User: The target is a nucleotidyltransferase family protein from Bacteria candidate phyla.

Target sequence: MGPLSFLRSYEATMPNLFEEFRAVVGALTGAHVPYALCGGIAMSIHAHPRATVDIDFLAPPDAVTEIADALVPLGFVRRERAPTRLAEREVVMHQLTKIVPDDPEVLVLDVIEVRPGATARAWETRISAEWEGHPVTVVSRDGLIGLKRLRGSPQDIADITLLEGQA

Starting minibinder: SPDIKPLPEDEVFDLVDFRIDSNKIFDEEVERIENDPNPSEEAIKALEEFYKELLDLQRFLIKQFEFIAKARQ

This is the structural model for those sequences.
């Protein structure tokens, strides 16, 4: 028995996140709500597997409420405050949160509004793909590069290098 | 409990932010202990107490989310 036997298995957390992701995409698809995956899951689709615990979407501004409504039955609550502005004034982000019972994890789902500039270009070039055997809509490789240039963190720059090399 | 009252939404989400930030601290300590070939009993016990506090906060926040959902119906 290891010293941290009081914890749930760390490895069990990864399958639970995938089940939560699948439920989210299924709910959006079933409600005909437009979305495009970005962030860490898009990075995994276009380059190579990458651990992520967050779900990131692009969506048109008028779809944000539709996303929130579709995810209420799954236990997501939209944060009703001014949208978060990230490193660039051009990025408007909305947060949905789910508190998982009997698990210390908090699931965060971010919806980036489509606005003129890099987010609109990423939206207009979105593609159909598969992730873990399921059909999804995702930003293109070039769209993902454009989004990462908006923030430009050291990790974003490293990710751009990988995406441009098609590693 | 019949005595748990709803908080204002902004206070609930301040606690959610704190809860998320606490995960970073918790995960870092788990990794430190797992990488230590001879972890101290004090460190393990402190981490177990921290985990219990996080679960208590989790349960409180679930109740607060129920209040928010009802208020929005």
């Amino acid at each position: 028995m290891g010293p941290l036997s009081f914890l749930r298995s760390y490895e069990a957390t990864m399958p639970n996140l995938f089940e939560e992701f699948r439920a989210v995409v299924g709910a959006l698809t079933g409600a005909h709500v437009p979305y495009a995956l970005c962030g860490g899951i898009a990075m995994s689709i276009h380059a190579h597997p990458r651990a992520t615990v967050d779900i990131d979407f692009l969506a048109p501004p008028d779809a944000v409420t539709e996303i929130a409504d579709a995810l209420v039955p799954l236990g997501f609550v939209r944060r009703e405050r001014a949208p978060t502005r990230l490193a660039e004034r051009e990025v408007v982000m909305h947060q949905l949160t789910k508190i998982v019972p009997d698990d210390p994890e908090v699931l965060v789902l971010d919806v980036i509004e489509v606005r003129p500039g890099a987010t609109a270009r990423a939206w207009e070039t979105r593609i159909s793909a598969e992730w873990e055997g399921h059909p999804v809509t995702v930003v293109s490789r070039d769209g993902l590069i454009g989004l990462k240039r908006l923030r430009g963190s050291p990790q974003d720059i490293a990710d751009i290098t990988l995406l441009e090399g098609q590693a | 409990s019949p005595d748990i009252k709803p908080l204002p939404e902004d206070e609930v989400f301040d606690l959610v932010d704190f809860r998320i930030d606490s995960n970073k601290i918790f995960d870092e300590e788990v990794e430190r202990i797992e990488n230590d070939p001879n972890p101290s009993e004090e460190a393990i016990k402190a981490l177990e107490e921290f985990y219990k506090e996080l679960l208590d906060l989790q349960r409180f926040l679930i109740k607060q989310f129920e209040f928010i959902a009802k208020a929005r119906q």

Reply: Every structure and outcome here is a computed prediction, not a laboratory measurement.

User: In the first round, where does Y to G at position 51 stand relative to the starting baseline?

Reply: Level with it in predicted binding, so the baseline stays. On binder helix 2, Y51 rests against target F6, L7 and P104, whereas glycine only grazes target Y10. Binder I44 and L55 gain contacts that may compensate, and the ring appears dispensable.

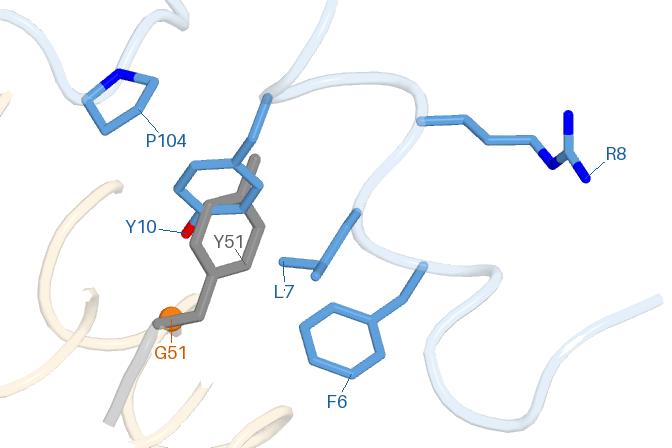
Y to G at position 51 near target F6, L7, Y10 and P104, with the old side chain gray, the new orange and target residues blue. Dashes in these pictures mark polar contacts in a single prediction; the text follows the consensus of the predictions, so the two can differ.

User: Does R to E at position 72 weaken binding?

Reply: Yes, it is predicted to. At the end of helix 2, R72 forms a salt bridge with target E80 and a hydrogen bond to the target's R78 backbone. Glutamate loses both and puts a negative charge beside E80, probably repelling it.

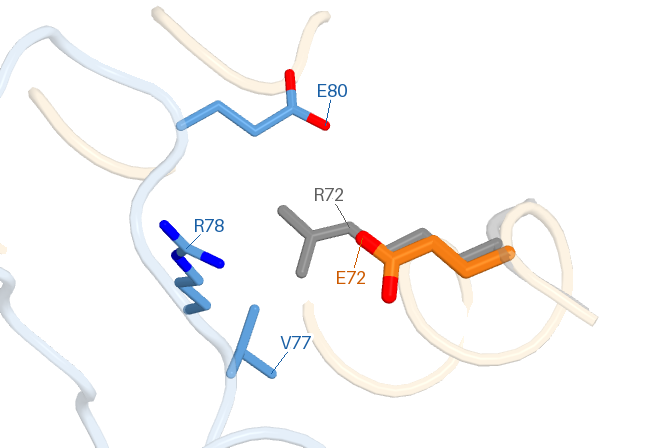
R to E at position 72, with target V77, R78 and E80.

User: Do N to Y at position 23 and I to V at position 33 together improve or worsen binding?

Reply: They worsen predicted binding. On helix 1, tyrosine trades N23's hydrogen bond to the target's P104 backbone for contact with target Y10, P104 and E105. Valine keeps I33's contact with target L4. The lost bond may matter, but neither mutation is tested alone.

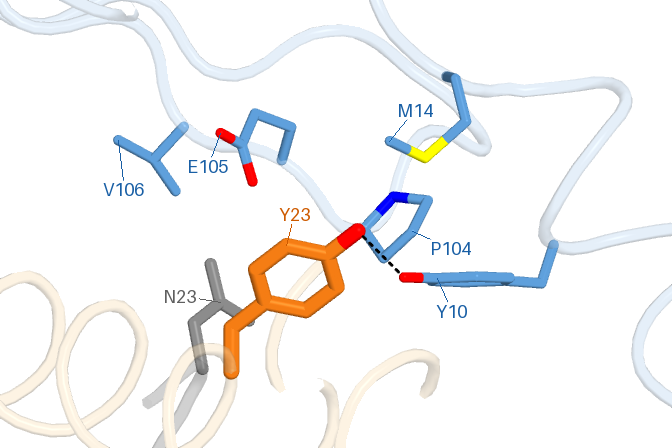
N to Y at position 23, with target Y10, P104 and E105.

User: Estimate whether D to E at position 14 with V to K at position 30 improves, impairs or maintains binding.

Reply: The pair likely maintains predicted binding and is not kept. Both sit on helix 1, where neither acid at 14 holds a lasting target contact. K30 meets target L4 and L7 as valine does, plausibly through its hydrocarbon stem.

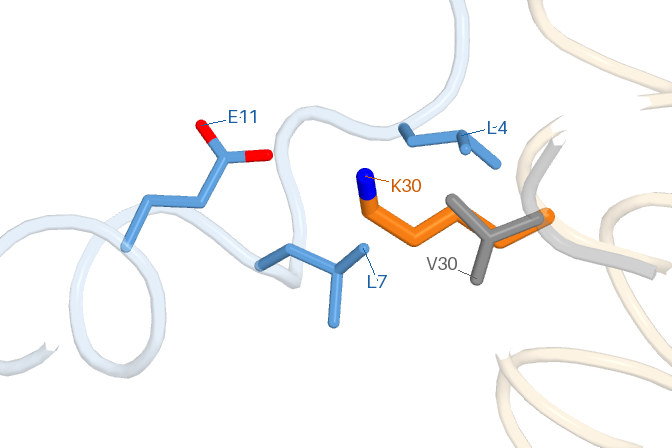
V to K at position 30, with target L4, L7 and E11.

User: Does P to K at position 2 leave binding better or worse?

Reply: Neither; predicted binding is about equal, and proline stays. In the binder's opening loop, neither residue engages the target.

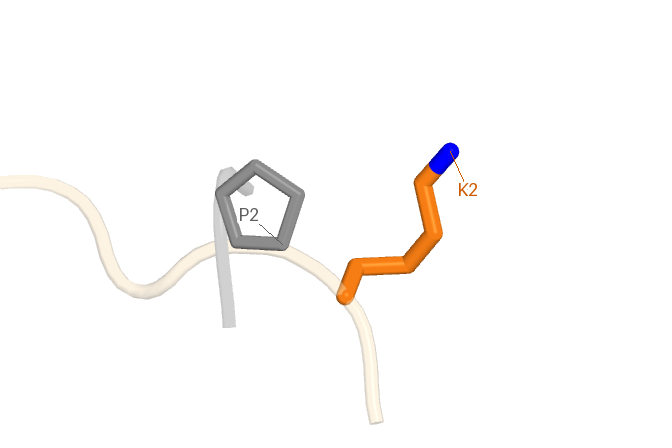
P to K at position 2, with the old binder overlaid on the new pose and no target residue close enough to draw.

User: Where does the variant with F to W at position 13 and R to Q at position 19 stand?

Reply: Ahead in predicted binding, and it becomes the baseline. On helix 1, F13 contacts target V77 and R79, and the larger tryptophan also reaches R78 and T97. Glutamine gives up R19's hydrogen bond to the target's P104 backbone and settles against target V106. Broader ring coverage may help, though the two mutations share the result.

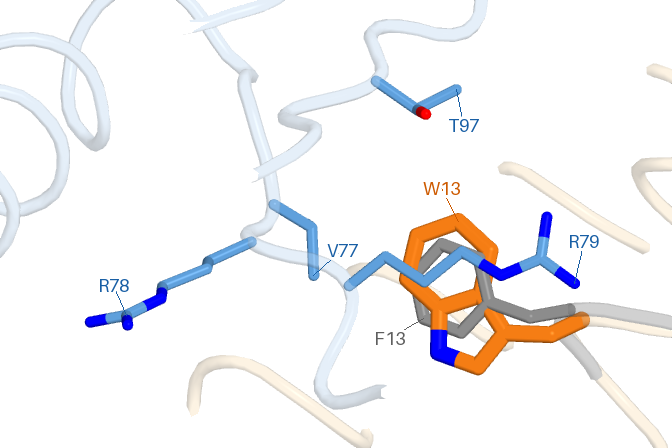
F to W at position 13, with target V77, R78, R79 and T97.

User: Does W to Y at position 13 weaken binding?

Reply: Yes, according to the prediction. Tyrosine keeps target R79 and hydrogen bonds to target T97, but loses V77 and R78. This suggests that tryptophan's broad surface is worth more here than an added polar bond.

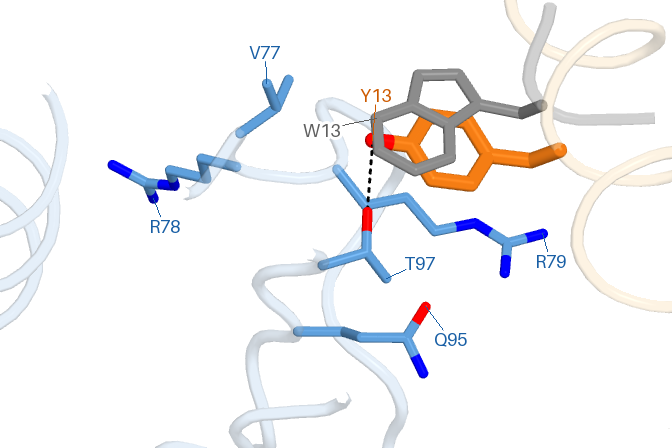
W to Y at position 13, with target V77, R78, R79 and T97.

User: Does L to M at position 47 improve or worsen binding?

Reply: Neither; the prediction is neutral, so leucine remains. Both side chains reach target L4 and F6 from helix 2, as suits similarly sized hydrophobic residues.

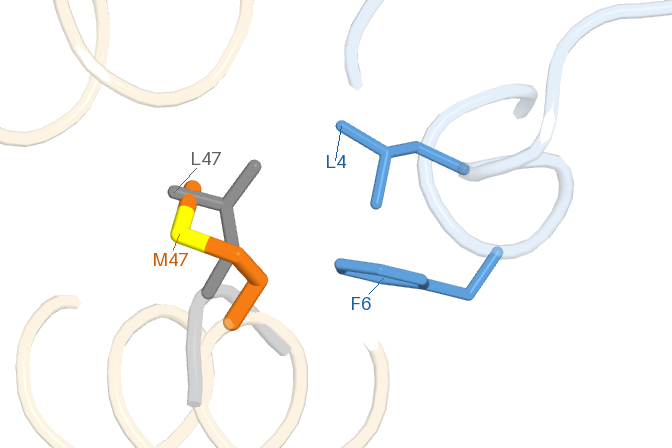
L to M at position 47, with target L4 and F6.

User: What is the estimate for Q to D at position 19?

Reply: It is expected to impair binding. Q19 lies against target V106, while aspartate only brushes it and P104. A short, charged side chain probably suits this nonpolar patch poorly.

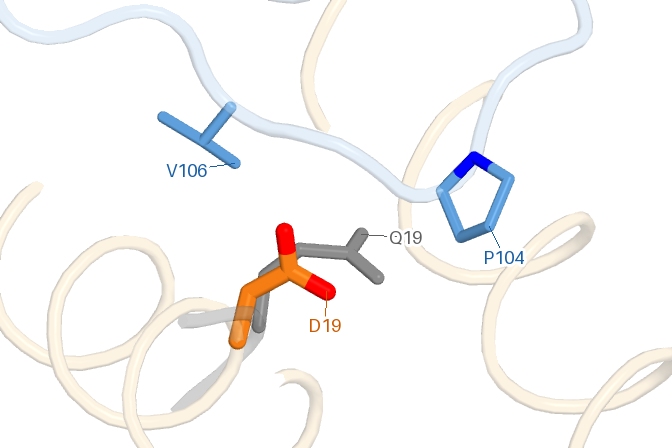
Q to D at position 19, with target P104 and V106.

User: Is binding better or worse with Y to R at position 51?

Reply: Better in the prediction, so R51 joins the baseline. Y51 here contacts target F6, L7, Y10 and P104; arginine keeps only the aromatic F6 and Y10, which can suit its flat, charged tip. Elsewhere, binder D10 gains a salt bridge with target R81, and binder Q58 a hydrogen bond to the target's E105 backbone. The benefit may therefore be indirect.

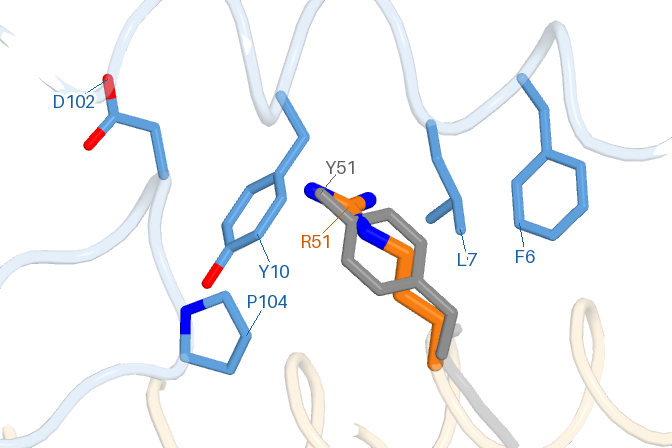
Y to R at position 51, with target F6, L7, Y10 and P104.

User: Where does R to Y at position 72 stand against the baseline?

Reply: Behind it in predicted binding. Tyrosine hardly reaches target E80 and loses arginine's salt bridge and backbone hydrogen bond; binder D10's bridge also goes. Since neutral and acidic replacements both fall behind, arginine's own interactions seem to matter.

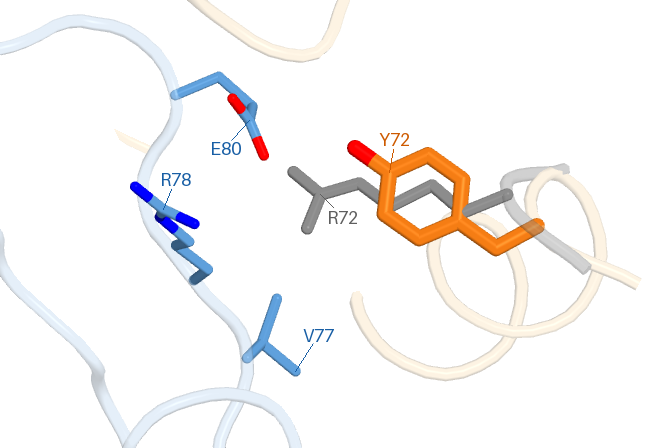
R to Y at position 72, with target V77, R78 and E80.

User: Does D to N at position 10 with L to Y at position 47 weaken binding?

Reply: Yes, the pair is predicted to. On helix 1, uncharged N10 loses the salt bridge to target R81. On helix 2, Y47 loses leucine's contact with target F6, and nearby contacts with target L4 and L7 fade. Either mutation could be responsible.

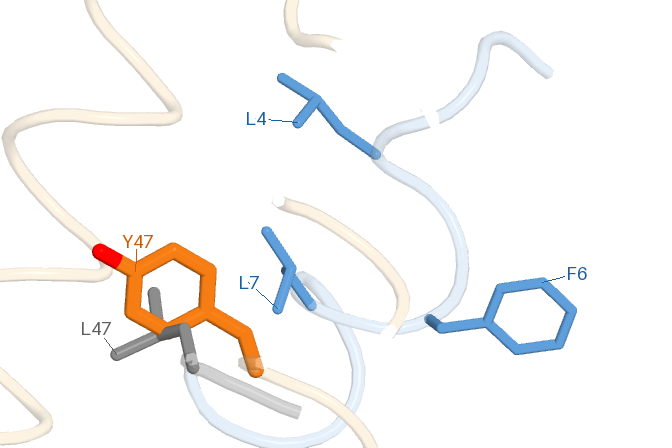
L to Y at position 47, with target L4, F6 and L7.

User: Does I to V at position 68 improve or worsen binding?

Reply: It worsens modelled binding. Both residues only skim target V77 from helix 2, so the local contacts do not explain it. Distant losses, including binder R51's contact with target Y10, may reflect a shifted fit.

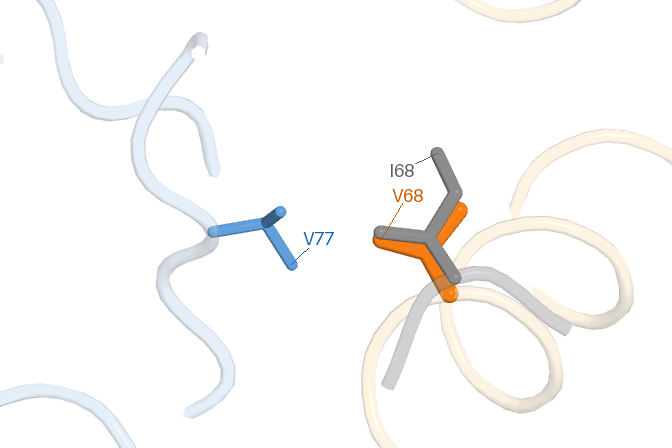
I to V at position 68, with target V77.

User: How would you estimate E to V at position 9 with F to A at position 26?

Reply: They are expected to impair binding. On helix 1, E9 has just a faint contact with target R78 and E80, and valine has none. Alanine loses F26's contact with target L7. Removing that hydrophobic cover is a plausible cause, but is not isolated.

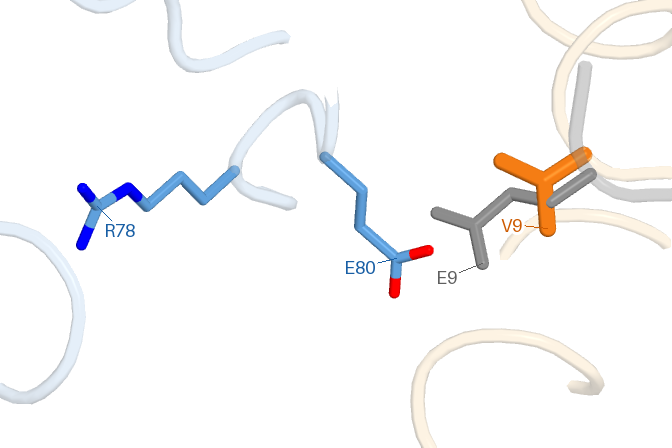
E to V at position 9, with target R78 and E80.

User: Does F to Y at position 65 leave binding better or worse?

Reply: Worse, as computed. From helix 2, F65 covers target V77, T97 and I99. Tyrosine keeps V77 and I99 and hydrogen bonds to T97, but binder W13 loses T97 and binder Q58 loses its bonds to the target's D103 and E105 backbone. The hydroxyl may disturb an already snug arrangement.

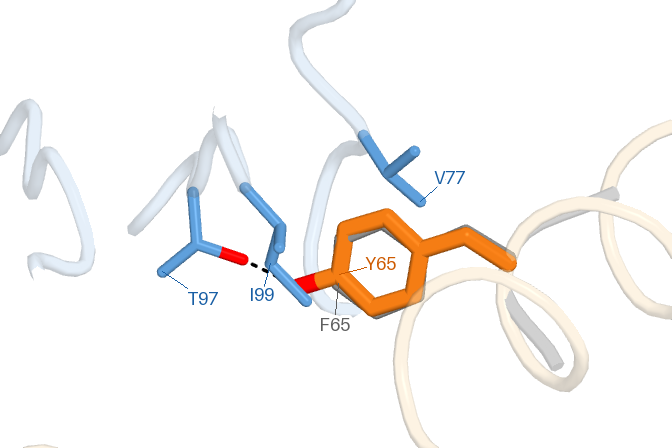
F to Y at position 65, with target V77, T97 and I99.

User: Where does the variant with I to L at position 62 and A to I at position 69 stand?

Reply: Ahead in predicted binding, and both helix 2 mutations are carried forward. L62 keeps isoleucine's contacts with target I99 and P101 but drops V100. I69 reaches target V77, which alanine does not. That added hydrophobic contact may help, though neither mutation is tested alone. Binder D10's salt bridge disappears, so it seems nonessential.

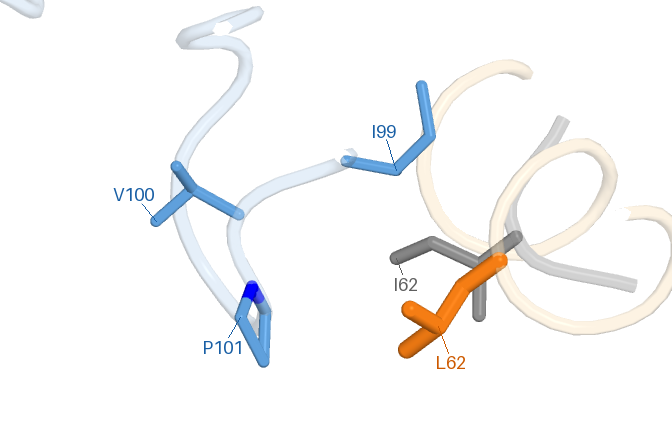
I to L at position 62, with target I99, V100 and P101.

User: Does V to F at position 16 weaken binding?

Reply: Yes, the predicted loss is large. On helix 1, V16 sits lightly against target T97, I99 and V106. Phenylalanine presses on T97 and V106, while binder Q19 loses target V106 and binder L54 loses target P104. The ring probably crowds a space suited to something small.

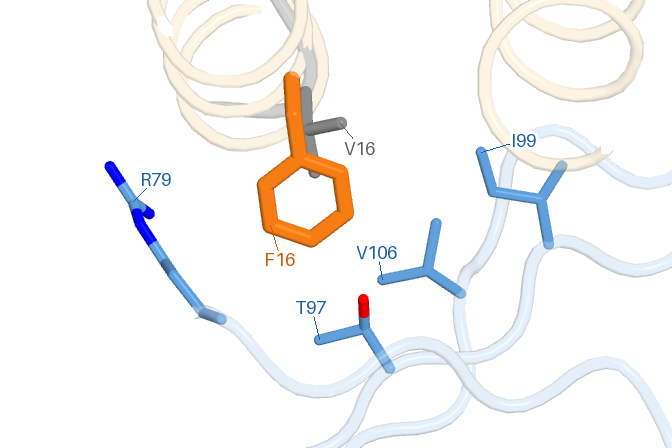
V to F at position 16, with target R79, T97, I99 and V106.

User: Which design is best overall, and what does this target want?

Reply: The best carries W13, Q19, R51, L62 and I69. Its predicted binding is far better than the start's, and its modelled interface is confident.

Final sequence: SPDIKPLPEDEVWDLVDFQIDSNKIFDEEVERIENDPNPSEEAIKALEEFRKELLDLQRFLLKQFEFIIKARQ

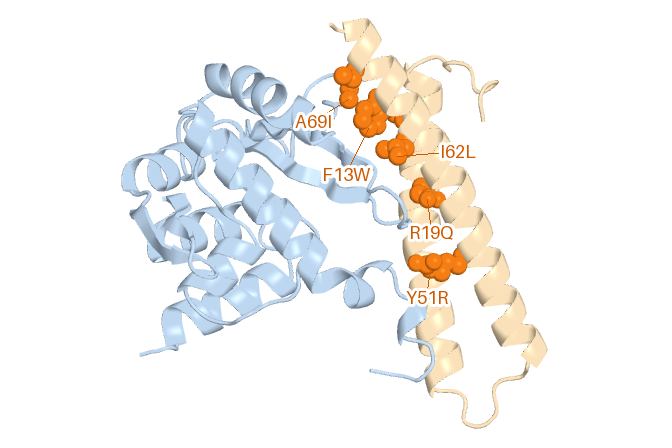
The final complex, with the target pale blue, the binder pale orange and side chains that differ from the start as orange spheres.

The predictions favor hydrophobic coverage of the target's strand residues V77, T97 and I99, shared among binder W13, L61, L62, F65 and I69, with I68 retained alongside. Binder Q19 and I20 cover target V106, while F26, V30, I33 and L47 meet target L4 or L7. Positions 30 and 47 appear to tolerate other side chains with hydrocarbon stems.

Polar contacts complete the modelled interface. Binder R72 pairs with target E80, binder D17 with target R79, and binder E34 with target R8. Binder N23 and Q58 hydrogen bond to the backbone of the target's 100–105 stretch, and the favored R51 to that of target L7. Several of these, including D17, E34 and Q58, are never mutated, so their roles rest on structure alone.

The predictions argue against a bulky ring at binder position 16, aspartate at 19, trading away arginine at 72, shortening I68, and tyrosine at 13 or 65, where a new hydrogen bond does not appear to repay the contacts lost.